# Fitting an antibody to a DsrE family protein

How does an antibody grip a surface where greasy side chains sit among charged and polar ones? This site, on a DsrE family protein from Actinomycetota, mixes all three across helices, loops and strands. Burying the hydrophobic groups pays only if their polar neighbours still find partners.

Target sequence: MKILYLGITGASDPTRASIPLHVAANGSVEAGQECAVVLAGDATELVSRETAERVEGVGVPPAKELFQKLLDHQVPVYV

Starting antibody Fv: VH: QVQLVQSGAEVKKPGASVKVSCKASGYTSISSTVSWVRQAPGQGIEWMGWIYDFLDTPNYAQKVQGRVTMTTDRSTSTAYMDLRSLRSDDTAVYYCAREPTIPSPSQPHLLYRDVWGQGTTVTVSS VL: DVVMTQSPLSLPVTLGQPASISCRSSQSPVHSNGNTFRNWFQQRPGQSPRRLIYKGSNRDSGVPDRFSGSGSGTDFTLKISRVEAEDVGFYYCMQRQPSSETFGGGTKVEIK

Numbering runs sequentially along each chain. Nothing here is measured: every structure and outcome is a computed prediction. Each variant is compared with the parent sequence, the best design up to that point.

## 1. Heavy-chain S104P

Problem: Heavy-chain Ser104, in CDR-H3, has no steady target contact. Is S104P predicted to bind more or less avidly than the parent sequence?

Solution: More avidly, and it carries forward. Proline makes no steady contact either, but heavy-chain Pro108 now packs on target Tyr78, and heavy-chain Leu111 on target Pro76 and Tyr78. Proline may stiffen the loop in a useful shape.

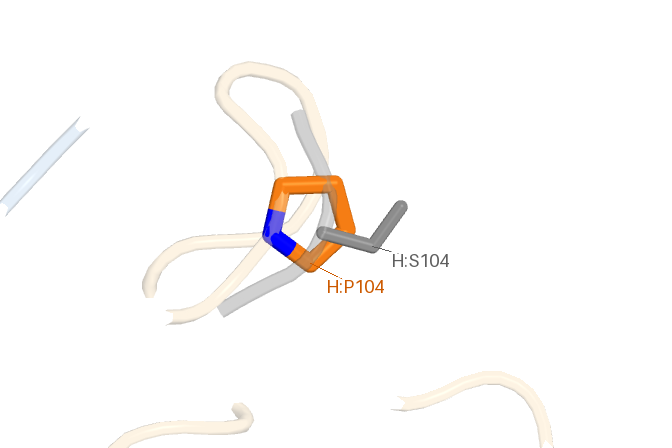
Heavy-chain S104P, with no target residue near enough to draw; close-ups show old side chains gray, new ones orange and target residues blue. Throughout, dashed lines are the polar contacts of just the one model drawn; only those that persist from model to model count as bonds in the text.

## 2. Heavy-chain N59Y + P105G, light-chain F37W

Problem: Heavy-chain Asn59 hydrogen-bonds to target Asp72, heavy-chain Pro105 packs on target Val79, and light-chain Phe37 meets target Gln74. Do these substitutions hurt predicted binding?

Solution: Yes, badly. No reliable complex emerges, so contacts cannot identify the cause.

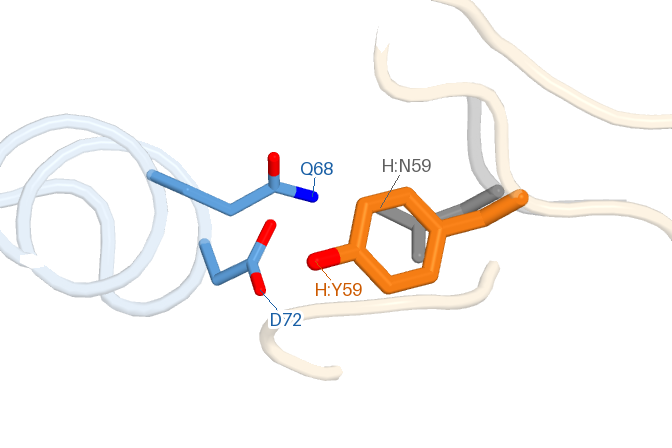
Heavy-chain N59Y, overlaid on the parent's pose, with target Gln68 and Asp72.

## 3. Heavy-chain N59F + P103V, light-chain P98Y

Problem: Heavy-chain Asn59 bonds to target Asp72, heavy-chain Pro103 touches target Tyr78, and light-chain Pro98 rests on target Asp72 and His73. Does this variant improve predicted recognition?

Solution: No, recognition worsens. Heavy-chain Val103 gains backbone hydrogen bonds with target Val77 and Val79, but heavy-chain Phe59 only packs on target Gln68, and light-chain Tyr98 loses steady contact. The losses around target Asp72 may outweigh the gain.

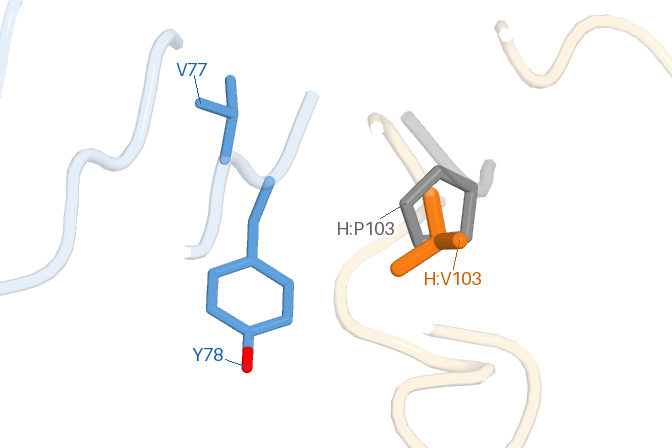
Heavy-chain P103V with target Val77 and Tyr78.

## 4. Heavy-chain F54Y, light-chain F37L + P98L

Problem: Heavy-chain Phe54, in CDR-H2, nestles among target Val47, Ser48, Arg49, Ala52 and Phe67. Light-chain Phe37 and Pro98 cover target Asp72 to Gln74. Which way would predicted binding move?

Solution: Sharply downward, with no dependable pose. Tyrosine's hydroxyl may suit the largely hydrophobic pocket poorly, though any of the three could be responsible.

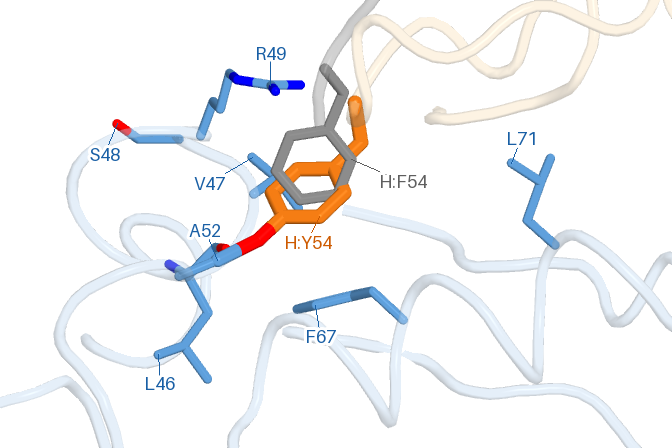
Heavy-chain F54Y amid target Leu46, Val47, Ser48, Arg49, Ala52, Phe67 and Leu71.

## 5. Heavy-chain Y52W + D56G, light-chain R96T

Problem: Heavy-chain Tyr52 hydrogen-bonds to target Asp72, and heavy-chain Asp56 forms a salt bridge with target Arg49. Light-chain Arg96 bonds to the target's Leu71 and Asp72 backbone and packs on Gln74. Do these substitutions make a better predicted binder?

Solution: No, a far worse one. Tryptophan packs on target Phe67, Gln68 and Leu71, but all those polar interactions disappear. Losing both bonding partners of target Asp72 is a plausible cause.

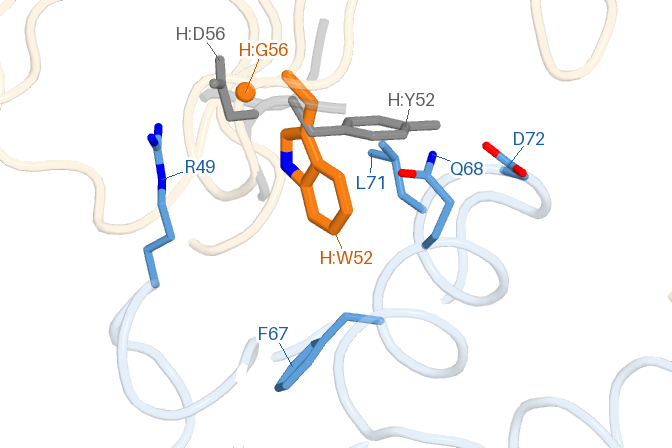
Heavy-chain Y52W + D56G with target Arg49, Phe67, Gln68, Leu71 and Asp72.

## 6. Heavy-chain F54N + L111Q, light-chain P98Y

Problem: Heavy-chain Phe54 fills its pocket, heavy-chain Leu111 covers target Pro76 and Tyr78, and light-chain Pro98 touches target Asp72 and His73. Is this variant expected to bind more or less avidly?

Solution: Much less avidly, without a trustworthy pose. Two hydrophobic contact residues become amides, which probably pack poorly there.

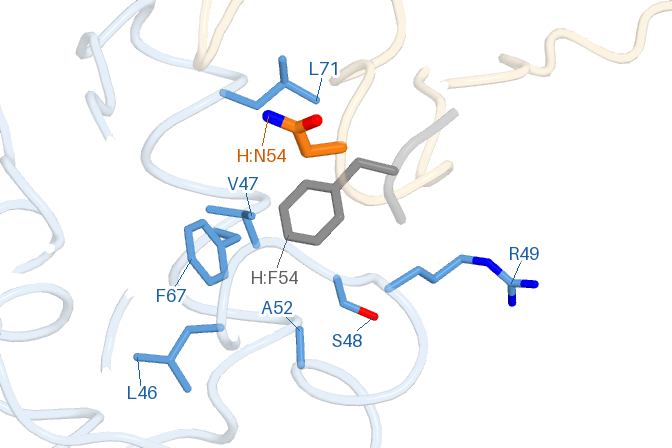
Heavy-chain F54N amid target Leu46, Val47, Ser48, Arg49, Ala52, Phe67 and Leu71.

## 7. Heavy-chain P105L

Problem: Heavy-chain Pro105 packs on target Val79. Does leucine hurt predicted binding?

Solution: No, it is essentially unchanged, and the parent stays. Leucine packs on target Val38 and Tyr78 and pairs backbones with Val79. Meanwhile, CDR-H2 loses hydrogen bonds to target Arg49 and Gln68, perhaps cancelling the gain.

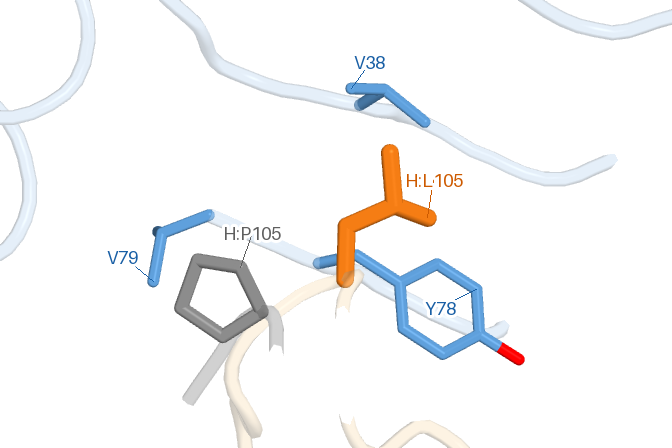
Heavy-chain P105L with target Val38, Tyr78 and Val79.

## 8. Heavy-chain F54S

Problem: Heavy-chain Phe54 lies in the pocket lined by target Val47, Ala52 and Phe67. Does serine improve predicted recognition?

Solution: No, recognition collapses, and no convincing pose remains. This lone substitution marks the phenyl ring as a likely anchor, filling space that small, polar serine cannot.

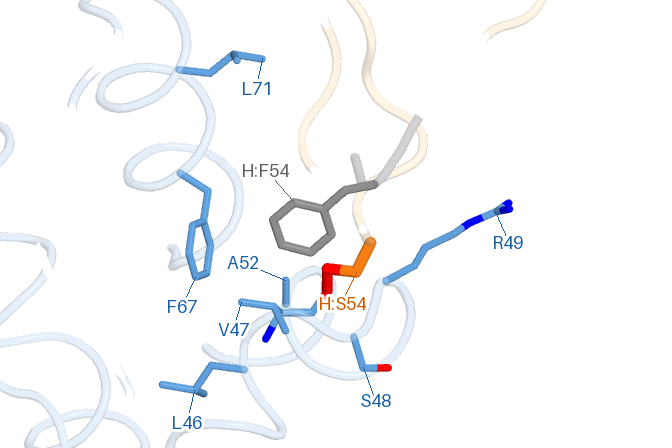
Heavy-chain F54S amid target Leu46, Val47, Ser48, Arg49, Ala52, Phe67 and Leu71.

## 9. Heavy-chain D53T + P108A, light-chain R96T

Problem: Heavy-chain Asp53 bonds through its backbone to target Arg49, heavy-chain Pro108 touches target Tyr78, and light-chain Arg96 bonds to the target's Leu71 and Asp72 backbone. Where would predicted binding go?

Solution: Far downward, with no reliable pose. Threonine probably lacks arginine's reach, although its effect is not isolated.

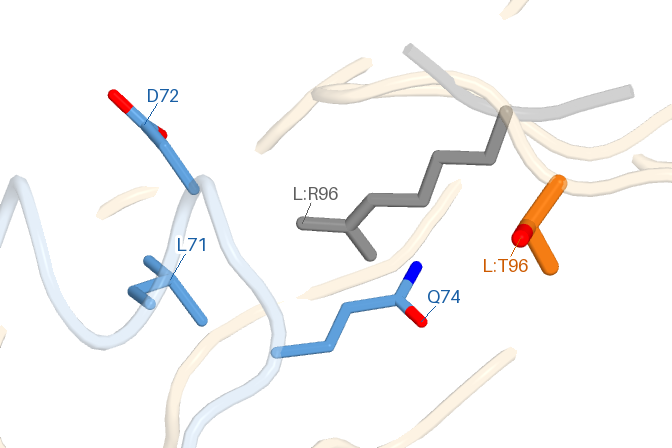
Light-chain R96T with target Leu71, Asp72 and Gln74.

## 10. Heavy-chain Y52F + P108T + Y112H

Problem: Heavy-chain Tyr52 bonds to target Asp72, heavy-chain Pro108 packs on target Tyr78, and heavy-chain Tyr112 grazes target Pro76. Is this a better binder in the model?

Solution: No, a much worse one, lacking a credible pose. Phenylalanine has no hydroxyl to offer the aspartate, which may contribute.

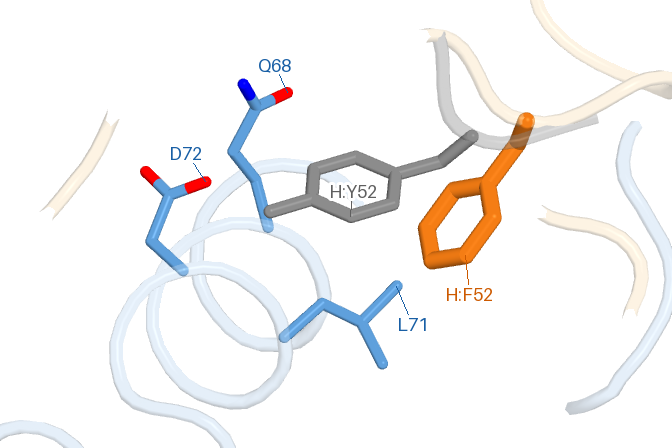
Heavy-chain Y52F, overlaid on the parent's pose, with target Gln68, Leu71 and Asp72.

## 11. Heavy-chain D56G + P103V, light-chain E101Y

Problem: Heavy-chain Asp56 pairs with target Arg49, heavy-chain Pro103 touches target Tyr78, and light-chain Glu101 has no steady contact. Is predicted binding more or less avid?

Solution: More avid, and all three carry forward. The salt bridge goes and light-chain Tyr101 makes no steady contact, but heavy-chain Val103 pairs backbones with target Val77 and Val79. Unlike proline, valine has a backbone NH to offer this strand. That may explain the gain, though the same bonds did not rescue variant 3.

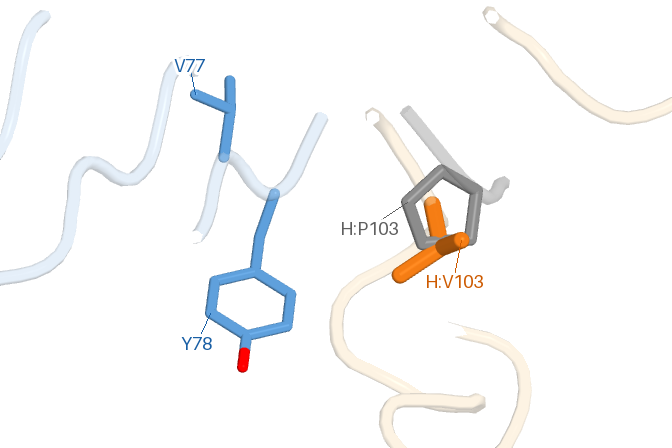
Heavy-chain P103V with target Val77 and Tyr78.

## 12. Light-chain F37Y

Problem: Light-chain Phe37 packs on target Gln74. Does adding a hydroxyl hurt predicted binding?

Solution: No, it barely changes, and the parent stays. Tyrosine keeps the packing and bonds to the backbone of target His73, perhaps merely replacing a bond to water.

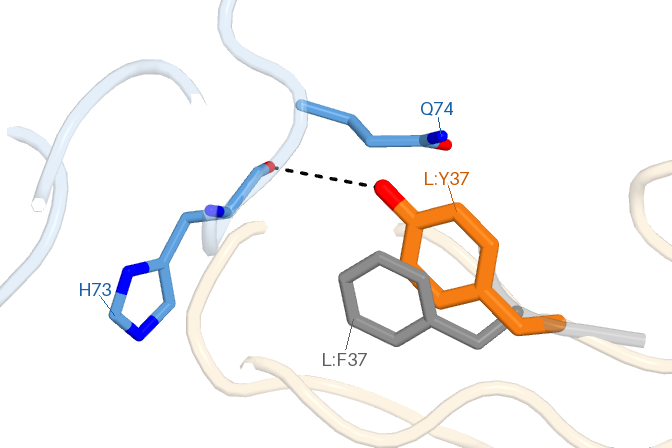
Light-chain F37Y with target His73 and Gln74.

## 13. Heavy-chain P104F, light-chain S32D + R96P

Problem: Heavy-chain Pro104 grazes target Tyr78 and Val79, light-chain Ser32 brushes the target around Gly32, and light-chain Arg96 bonds to the target backbone. Does predicted recognition improve?

Solution: No, it worsens greatly. Phenylalanine still only grazes, and both light-chain positions lose steady contact. The missing arginine bonds and altered loop shapes are both suspects.

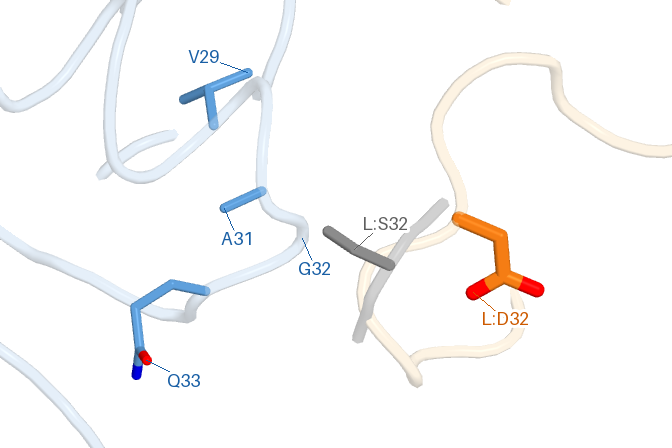
Light-chain S32D with target Val29, Ala31, Gly32 and Gln33.

## 14. Heavy-chain T57L, light-chain F37H + R96T

Problem: Heavy-chain Thr57 hydrogen-bonds to target Gln68, while light-chain Phe37 and Arg96 both pack on target Gln74. In what direction would predicted binding shift?

Solution: Steeply downward. Leucine trades the hydrogen bond for packing on target Lys64 and Gln68, histidine scarcely reaches Gln74, and the new threonine loses contact. The added packing apparently cannot compensate.

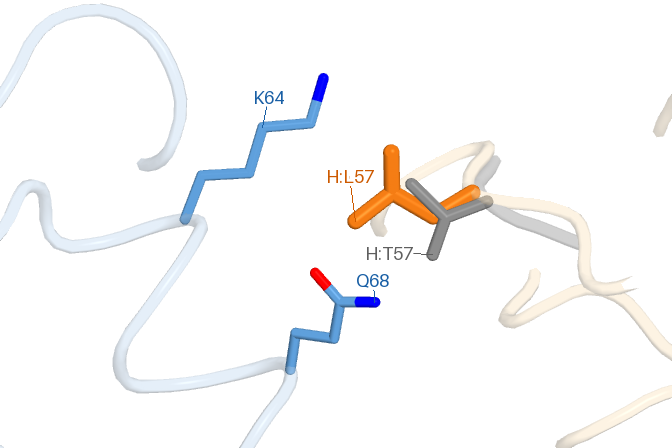
Heavy-chain T57L with target Lys64 and Gln68.

## 15. Heavy-chain P108D + L111V, light-chain R96N

Problem: Heavy-chain Pro108 now just grazes target Tyr78, heavy-chain Leu111 covers target Pro76 and Tyr78, and light-chain Arg96 bonds to the target backbone. Do these substitutions make a better predicted binder?

Solution: No, a far worse one. Aspartate bonds to target Tyr78, but valine loses contact and asparagine only skims target Gln74. Both are probably too short.

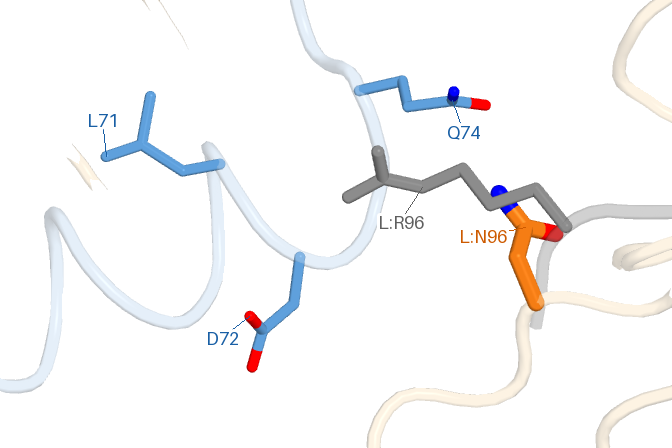
Light-chain R96N with target Leu71, Asp72 and Gln74.

## 16. Heavy-chain Y52H + P105L + D114L

Problem: Heavy-chain Tyr52 bonds to target Asp72, heavy-chain Pro105 now packs on target Tyr78, and heavy-chain Asp114 has no steady contact. Should we expect more or less avid binding?

Solution: More avid, and all three carry forward. Histidine keeps a hydrogen bond to target Asp72, while heavy-chain Leu105 packs on target Val38 and Tyr78 and pairs backbones with Val79. Heavy-chain Leu114 makes no steady contact, yet heavy-chain Glu99 and light-chain Lys55 gain bonds to target Gln74. P105L alone was neutral in an earlier parent, so credit remains unassigned.

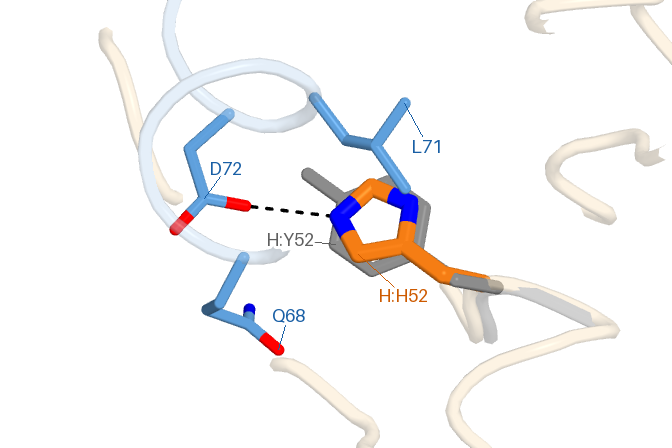
Heavy-chain Y52H with target Gln68, Leu71 and Asp72.

## 17. Heavy-chain F54Y + L55D + I102L

Problem: Heavy-chain Phe54 occupies its pocket, heavy-chain Leu55 covers target Phe67, Gln68 and Leu71, and heavy-chain Ile102 touches target Val47, Leu71 and Val77. Do these substitutions hurt predicted binding?

Solution: Yes, severely. Tyrosine bonds to the target's Leu46 backbone but leaves Ser48, Arg49 and Ala52. Aspartate turns to target Arg49, while heavy-chain Leu102 swaps target Leu71 for Val79. Disrupted hydrophobic packing is the likely cost.

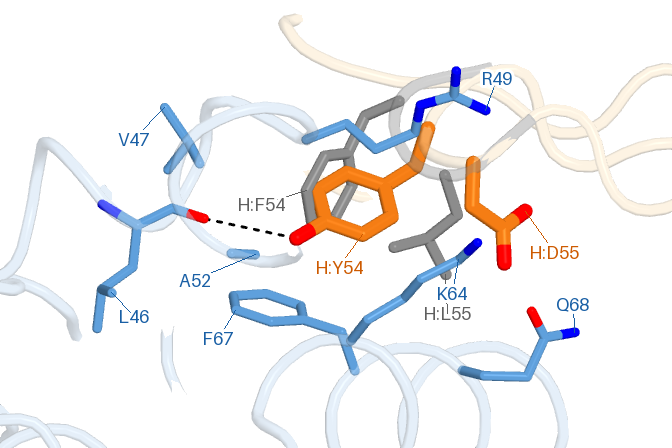
Heavy-chain F54Y + L55D with target Leu46, Val47, Arg49, Ala52, Lys64, Phe67 and Gln68.

## What this target wants

Variant 16 is the best overall, with a confidently modelled interface and far better predicted binding than the start. It carries heavy-chain Y52H + D56G + P103V + S104P + P105L + D114L and light-chain E101Y.

Final sequence: VH: QVQLVQSGAEVKKPGASVKVSCKASGYTSISSTVSWVRQAPGQGIEWMGWIHDFLGTPNYAQKVQGRVTMTTDRSTSTAYMDLRSLRSDDTAVYYCAREPTIVPLSQPHLLYRLVWGQGTTVTVSS VL: DVVMTQSPLSLPVTLGQPASISCRSSQSPVHSNGNTFRNWFQQRPGQSPRRLIYKGSNRDSGVPDRFSGSGSGTDFTLKISRVEAEDVGFYYCMQRQPSSYTFGGGTKVEIK

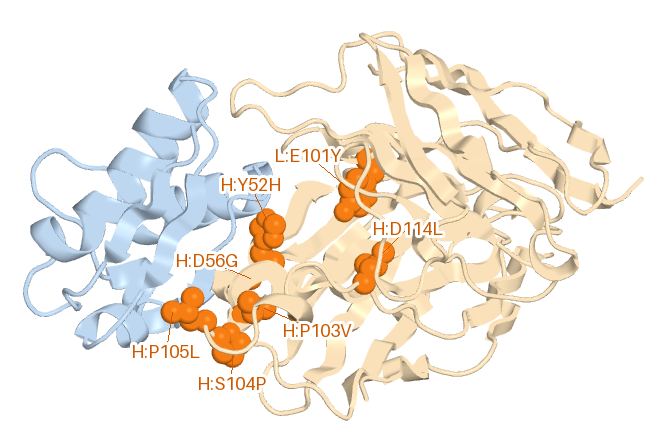
The final complex, target pale blue and binder pale orange, with side chains changed from the start as orange spheres.

The predictions favor a hydrophobic centre: heavy-chain Phe54 in the pocket by target Val47 and Phe67, supported by heavy-chain Leu55 and Ile102. Along the target's Val77 to Val79 strand, they favor heavy-chain Val103 and Leu105 with backbones free to hydrogen-bond, proline between them, and heavy-chain Leu111 against target Tyr78.

Around target Asp72, they favor hydrogen-bond donors: histidine or tyrosine at heavy-chain 52, asparagine at heavy-chain 59, and the long reach of light-chain Arg96. Light-chain 37 accepts phenylalanine or tyrosine, and the salt bridge to target Arg49 appears dispensable.

The predictions argue against shrinking heavy-chain Phe54 or making it polar, trading the hydrogen bonds to target Asp72 for bulk, and replacing light-chain Arg96. Of these warnings, only the first is backed by a single-substitution variant.